The target was an archaeal plasmid stabilization protein.

Target sequence: MSYSVLVSTTFQRKFQQLKKSFQNKIRKSLKELKNDPYTSKPNCDVKSLIDTHPKKYRLRVGNYRIIYIIENKNVKIIDLIKREVGYVRLE

Starting minibinder sequence: MLTLKEIIKEIRKYLPGEDYIENQLRESPELAKRALKLFMKALKENPGMDVMDKFFYFLDIMDEVKAEIEKEENQ

All structures and outcomes described here were predicted computationally, and none has been tested by experiment.

The first variant changed binder Met52 to Phe and underperformed the starting sequence by a wide margin in silico. Met52, in helix 4, had made a backbone hydrogen bond with target Val5 while its side chain lay among target Val5, Val7, Leu30, Lys31 and Lys34. With Phe, the binder could not be placed reliably, so there were no new contacts to interpret. A rigid ring may fit poorly where flexible methionine can thread between the target's strand and helix.

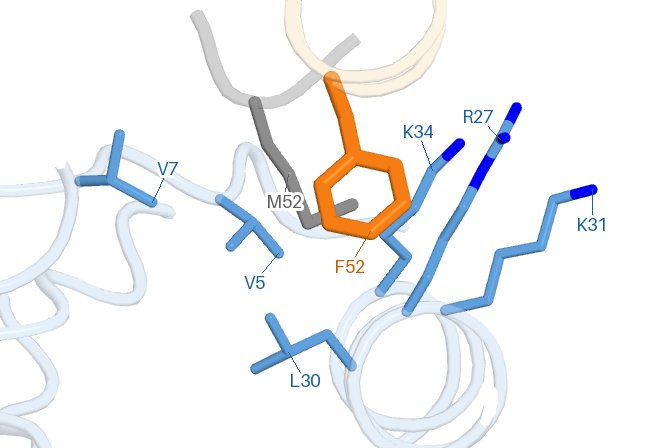
Binder Met52 to Phe, with the old side chain in gray, the new one in orange, and target Val5, Val7, Arg27, Leu30, Lys31 and Lys34 in blue. These views use one predicted model apiece and draw its polar contacts as dashes; the text follows the consensus of the predictions, so the two can differ.

Changing Tyr20 to Ile, in binder helix 2, gave a variant that outperformed the starting sequence in silico. Tyrosine had rested against target Gln16, whereas isoleucine reached both Gln16 and Arg13. Binder Glu18 also gained a hydrogen bond to target Gln16, and binder Asp50 met target Ser4, although binder Ile21 and Met52 lost their respective contacts with target Gln16 and Lys34. The compact, branched side chain probably sat more comfortably against the aliphatic stems of these polar target residues. This variant became the parent sequence.

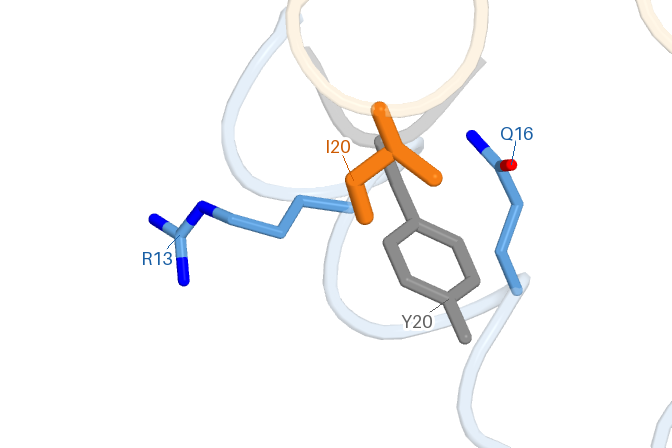
Binder Tyr20 to Ile, beside target Arg13 and Gln16.

Val51 to Ser, in binder helix 4, outperformed that parent sequence in silico. Serine kept the contact valine had made with target Leu6 and added a hydrogen bond to the backbone of target Val7. Binder Ile21 and Met52 also regained the contacts they had just lost. An exposed strand offers backbone groups in need of partners, which may explain why a small hydroxyl suited the position better than a purely hydrophobic group. Ser51 was carried forward.

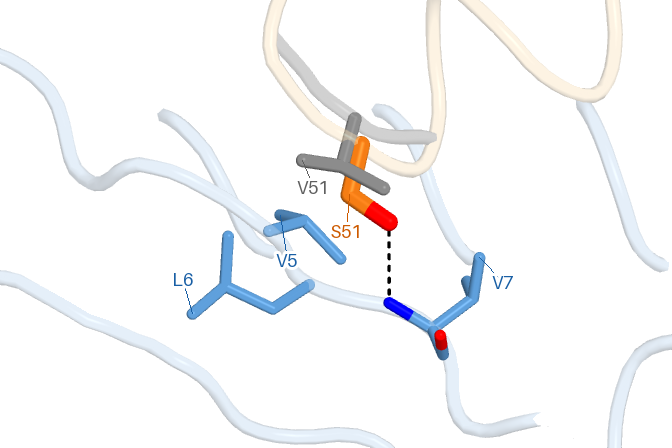
Binder Val51 to Ser, with target Val5, Leu6 and Val7.

Binder Met52 to Phe was then tried on this new background, where it greatly underperformed the parent sequence in silico. This time the complex could be examined. Phenylalanine preserved the backbone hydrogen bond to target Val5 and the contacts with Val5, Leu30, Lys31 and Lys34, but it lost Val7. That suggests the ring could occupy the site without filling it as methionine did, and Met52 stayed.

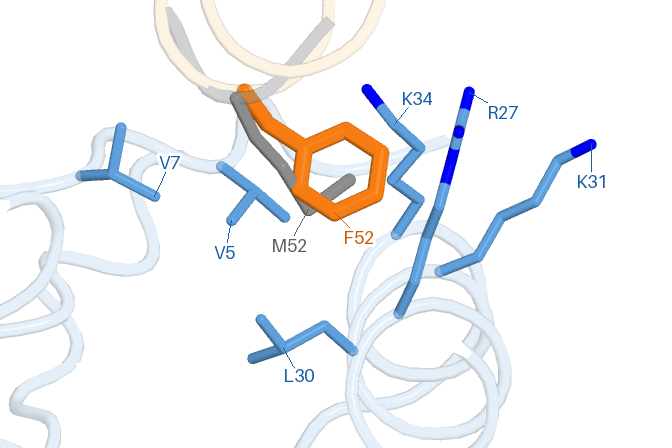
Binder Met52 to Phe, among target Val5, Val7, Arg27, Leu30, Lys31 and Lys34.

With Leu15 to Phe, in a binder loop, the design outperformed the parent sequence in silico. Leucine had made no consistent contact with the target, and phenylalanine only grazed target Gln12. The neighbouring binder Pro16, however, gained a backbone hydrogen bond to target Thr9, while binder Ile21 eased away from target Gln16. The benefit may therefore have been indirect, with the larger side chain settling the loop in a useful position. Phe15 joined the parent sequence.

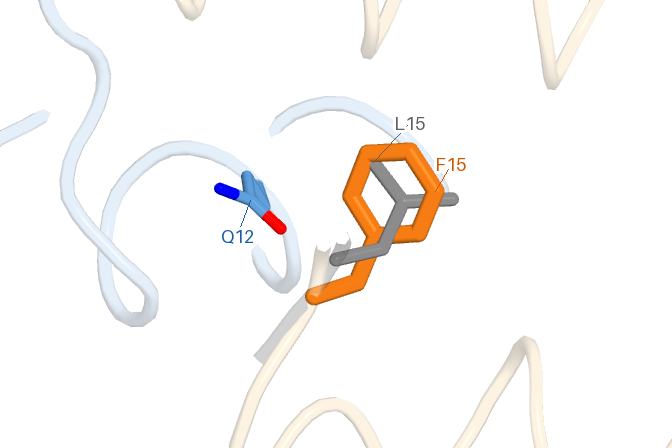
Binder Leu15 to Phe, near target Gln12.

In the same loop, Gly17 to Leu underperformed heavily in silico. Glycine had brushed target Thr9, and leucine made similarly faint contact with Thr9 and Gln12, but the surroundings rearranged. The backbone hydrogen bond from binder Pro16 moved from target Thr9 to Gln12, binder Ile20 left target Gln16, and binder Ser51 lost its bond to target Val7. New contacts from binder Glu18 to target Thr9 and from binder Ile21 to target Gln16 did not compensate. The loop probably depended on the small size or backbone freedom of glycine, which was retained.

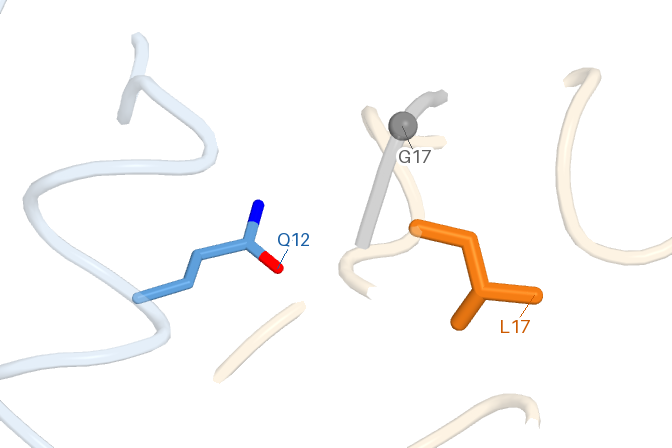
Binder Gly17 to Leu, near target Gln12, with the old binder superimposed on the new pose.

The variant with Asp50 to Ala, in the loop before binder helix 4, underperformed the parent sequence in silico. Aspartate had lain against target Ser4 and Val5, hydrogen bonded to the Val5 backbone and formed a salt bridge with target Lys34. Alanine kept only the Ser4 contact. Binder Met52 also drew away from target Lys31 and Lys34, and binder Ile20 from target Arg13, though binder Ile21 returned to target Gln16. Removing the carboxylate seems to have loosened a link to both the target's strand and its helix, and the mutation was dropped.

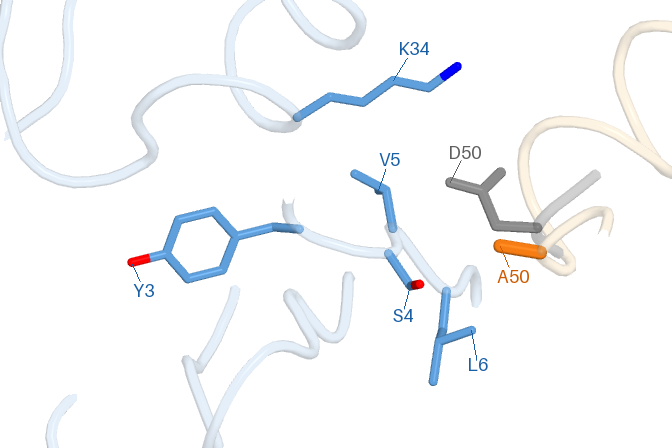
Binder Asp50 to Ala, with target Tyr3, Ser4, Val5, Leu6 and Lys34.

Next came Phe55 to Val in binder helix 4, which severely underperformed in silico. The phenylalanine ring had spanned target Val7, Gln12, Phe15 and Gln16, and without it no dependable arrangement of the complex emerged. Valine is much shorter and also less favourable in a helix, so it most likely left a gap in the hydrophobic centre of the interface. The parent sequence kept Phe55.

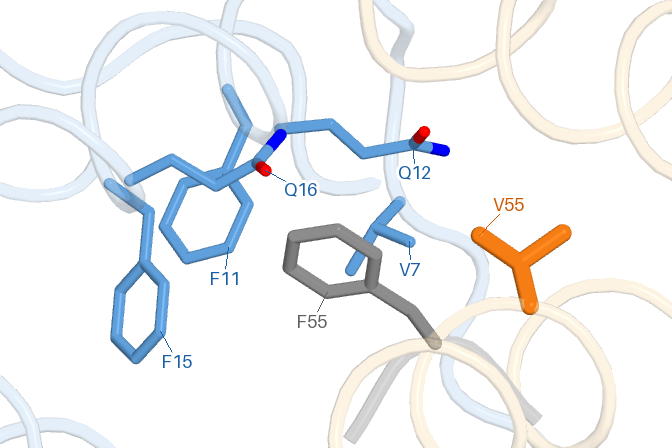
Binder Phe55 to Val, superimposed on the earlier design's pose, with target Val7, Phe11, Gln12, Phe15 and Gln16.

Mutating Pro16 to Ile in the binder loop made the design underperform by a large margin in silico. The backbone hydrogen bond to target Thr9 gave way to a glancing contact, and binder Ile20 lost target Arg13, while binder Ile21 moved against target Gln16. Proline restricts its own backbone, and that restraint may have held the loop in register with the target helix. Pro16 remained.

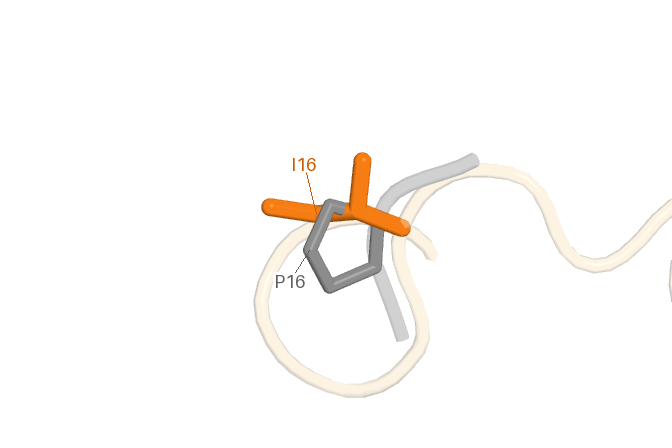
Binder Pro16 to Ile, with no target residue near enough to be drawn.

Leu36 to His, in binder helix 3, performed about as well as the parent sequence in silico. Neither residue engaged the target consistently, and no contacts changed elsewhere, as one would expect for a position outside the interface. The mutation was not taken forward.

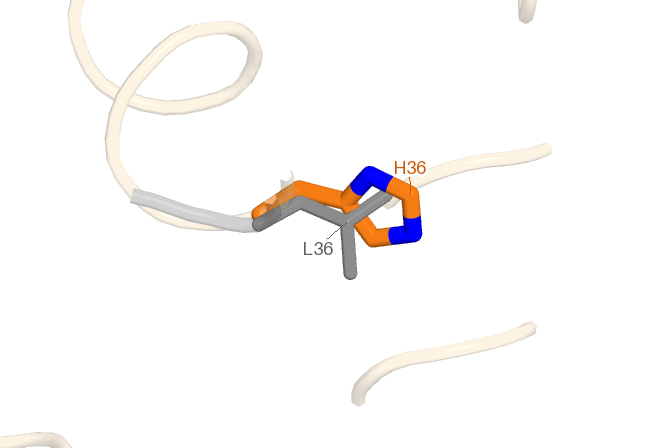
Binder Leu36 to His, with no target residue within drawing range.

When Glu18 was changed to Tyr in the binder loop, the variant markedly underperformed in silico. Glutamate had leaned on target Gln12 and hydrogen bonded to target Gln16. Tyrosine touched both glutamines but made no hydrogen bond, and binder Ile20 lost its hold on target Arg13 and Gln16, even as binder Ile21 gained contact with Gln16. The bulky ring appears to have cost a polar interaction and crowded a useful neighbour away. It was discarded.

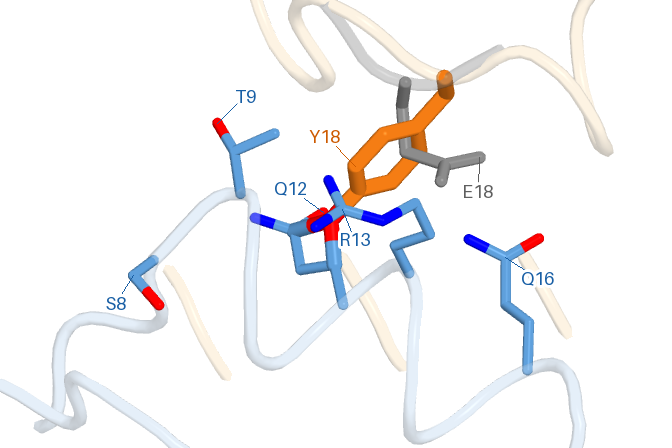
Binder Glu18 to Tyr, with target Ser8, Thr9, Gln12, Arg13 and Gln16.

In binder helix 2, Ile21 to Thr greatly underperformed the parent sequence in silico. Isoleucine had only skimmed target Gln16, and threonine formed a hydrogen bond to it. At the same time, binder Pro16 lost its bond to target Thr9, and binder Ile20 parted from target Arg13 and Gln16. The new bond may have favoured a local geometry that suited the neighbouring residues poorly, so that more was lost than gained. Ile21 was kept.

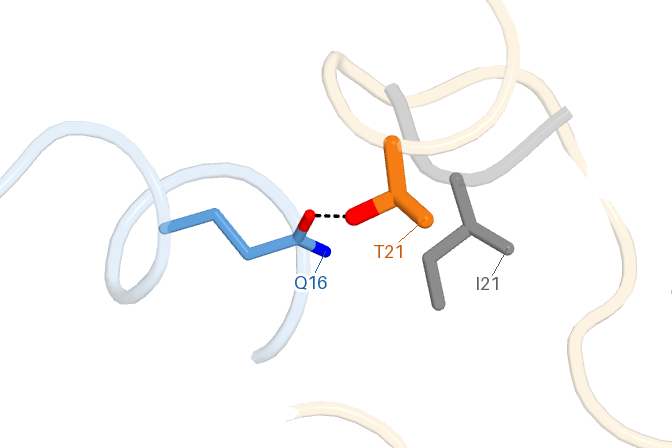
Binder Ile21 to Thr, beside target Gln16.

Asp60 to Leu, in binder helix 4, underperformed in silico. A salt bridge with target Arg27 was replaced by a marginal contact with the same residue, and the other contacts were unchanged. The simplest reading is that this arginine was better served by an opposite charge than by a hydrophobic neighbour. The aspartate stayed.

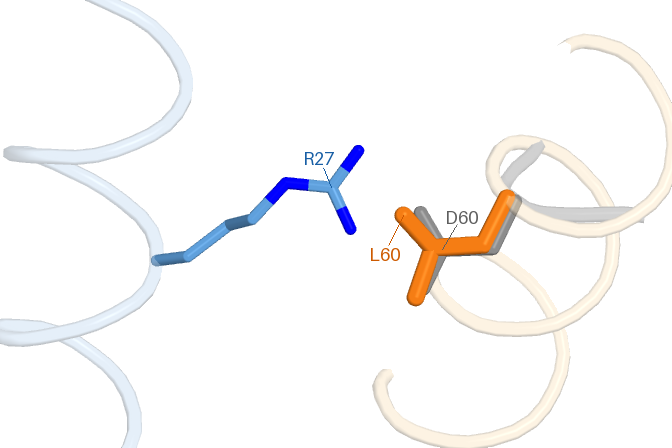
Binder Asp60 to Leu, beside target Arg27.

A variant carrying binder Met52 to Tyr underperformed the parent sequence by a long way in silico. Tyrosine retained the backbone bond to target Val5 and most of methionine's contacts, and it added a hydrogen bond to the backbone of target Arg27. Binder Glu18 also gained one to the backbone of target Arg13. Like phenylalanine, however, tyrosine lost target Val7. Shape apparently mattered more at this site than additional polar bonds, and methionine was retained.

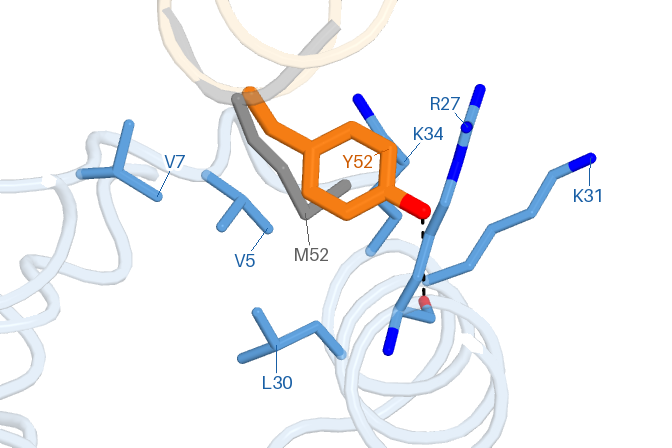
Binder Met52 to Tyr, among target Val5, Val7, Arg27, Leu30, Lys31 and Lys34.

Glu18 to Asn, in the binder loop, outperformed the parent sequence in silico. Where glutamate had rested on target Gln12 and hydrogen bonded to Gln16, asparagine hydrogen bonded to both, without disturbing other contacts. A short amide can both donate and accept hydrogen bonds, which plausibly made it a better partner for the glutamines than either a carboxylate or a tyrosine ring. Asn18 became part of the parent sequence.

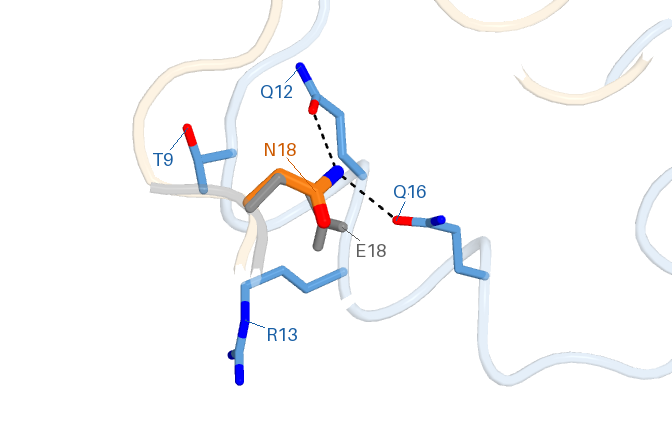
Binder Glu18 to Asn, with target Thr9, Gln12, Arg13 and Gln16.

On that background, binder Ile21 to Ala roughly matched the parent sequence in silico. Alanine, like isoleucine, made only slight contact with target Gln16, and binder Ile20 picked up target Gln17. Bulk at position 21 thus seemed dispensable. The earlier threonine result may have reflected polarity more than size, although the two mutations were made in different backgrounds. The parent sequence was left unchanged.

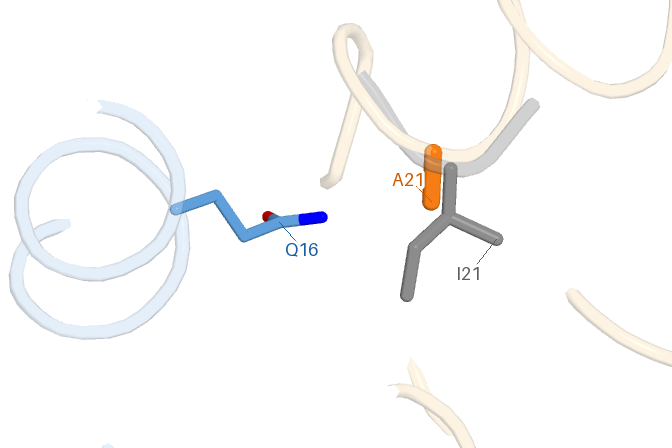
Binder Ile21 to Ala, beside target Gln16.

Changing binder Asp50 to Met produced a variant that underperformed sharply in silico. As with alanine, only the contact with target Ser4 survived, so the hydrogen bond to target Val5 and the salt bridge with target Lys34 were gone. Binder Met52 also lost Lys34. Both substitutions pointed to the value of the carboxylate, but the contacts did not explain why methionine carried the larger penalty. Asp50 remained.

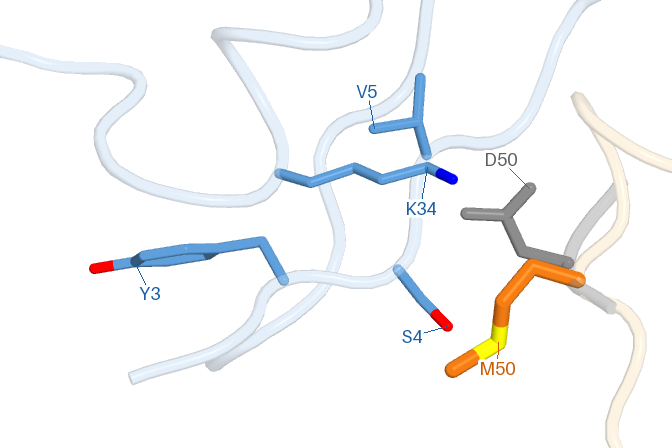
Binder Asp50 to Met, with target Tyr3, Ser4, Val5 and Lys34.

With binder Phe15 to Asn, the design underperformed the parent sequence in silico. Both residues merely brushed target Gln12 and nothing changed elsewhere, so the contacts offered no explanation. Since phenylalanine had also done better than leucine, a large aromatic side chain may have supported the binder's own loop. It was kept.

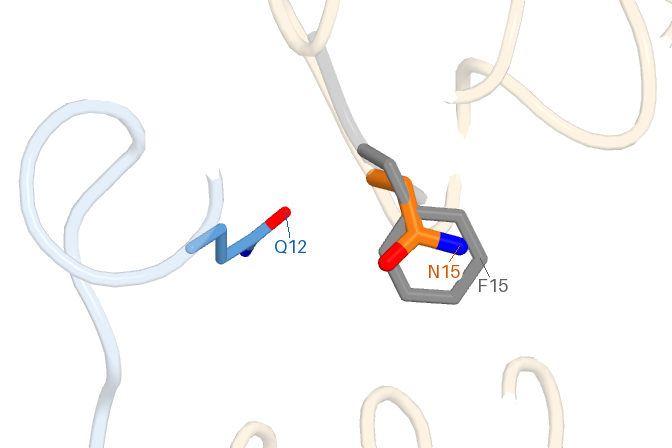
Binder Phe15 to Asn, near target Gln12.

Asp19 to Lys, in binder helix 2, came out about level with the parent sequence in silico. Aspartate had just reached target Arg13, and lysine made no lasting contact with the target. That a charge reversal mattered so little suggests the original contact contributed little, and the mutation was not adopted.

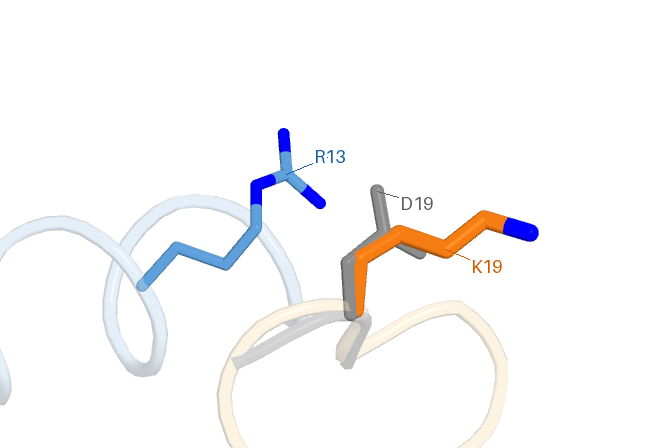
Binder Asp19 to Lys, near target Arg13.

The best design overall combined Tyr20 to Ile, Val51 to Ser, Leu15 to Phe and Glu18 to Asn. It far outperformed the starting sequence in silico, and its interface was predicted with confidence.

Final sequence: MLTLKEIIKEIRKYFPGNDIIENQLRESPELAKRALKLFMKALKENPGMDSMDKFFYFLDIMDEVKAEIEKEENQ

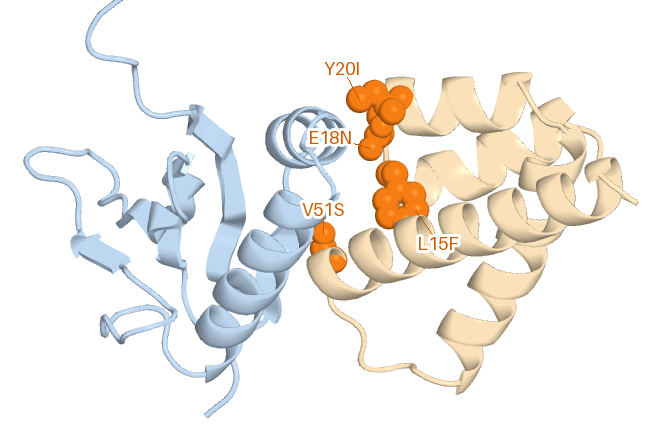
The whole final complex, with the target in pale blue, the binder in pale orange and the side chains that differ from the start as orange spheres.

Taken together, the predictions favoured a binder that set a hydrophobic face of helix 4 against the target's strand and helices. Binder position 52 called for flexible methionine, which reached target Val7 where aromatic rings did not, and position 55 called for the large ring of phenylalanine over a small branched residue. Binder Phe56 and Leu59 completed the patch around target Phe15, though neither was varied. Along the target strand, the preference was for short polar residues, with binder Asp50 and Ser51 bonding to the backbone of target Val5 and Val7. Acidic residues met the surrounding positive charges: binder Asp50 and Asp53 paired with target Lys34, Asp60 with target Arg27, and Asp63 with target Lys20. Of these, positions 50 and 60 were tested, and nonpolar replacements were disfavoured at both.

Against the target helix bearing Thr9, Gln12, Arg13 and Gln16, the predictions favoured a binder loop with aromatic Phe15, Pro16 and Gly17 left intact, and a small amide at position 18, followed by compact, hydrophobic Ile20. Binder positions 19 and 36 tolerated the changes tried, and position 21 accepted alanine. The changes to avoid for predicted binding were added bulk at binder positions 17 and 18, removal of the proline, and new hydrogen bonds gained at the expense of existing packing, as with binder Thr21 and Tyr52.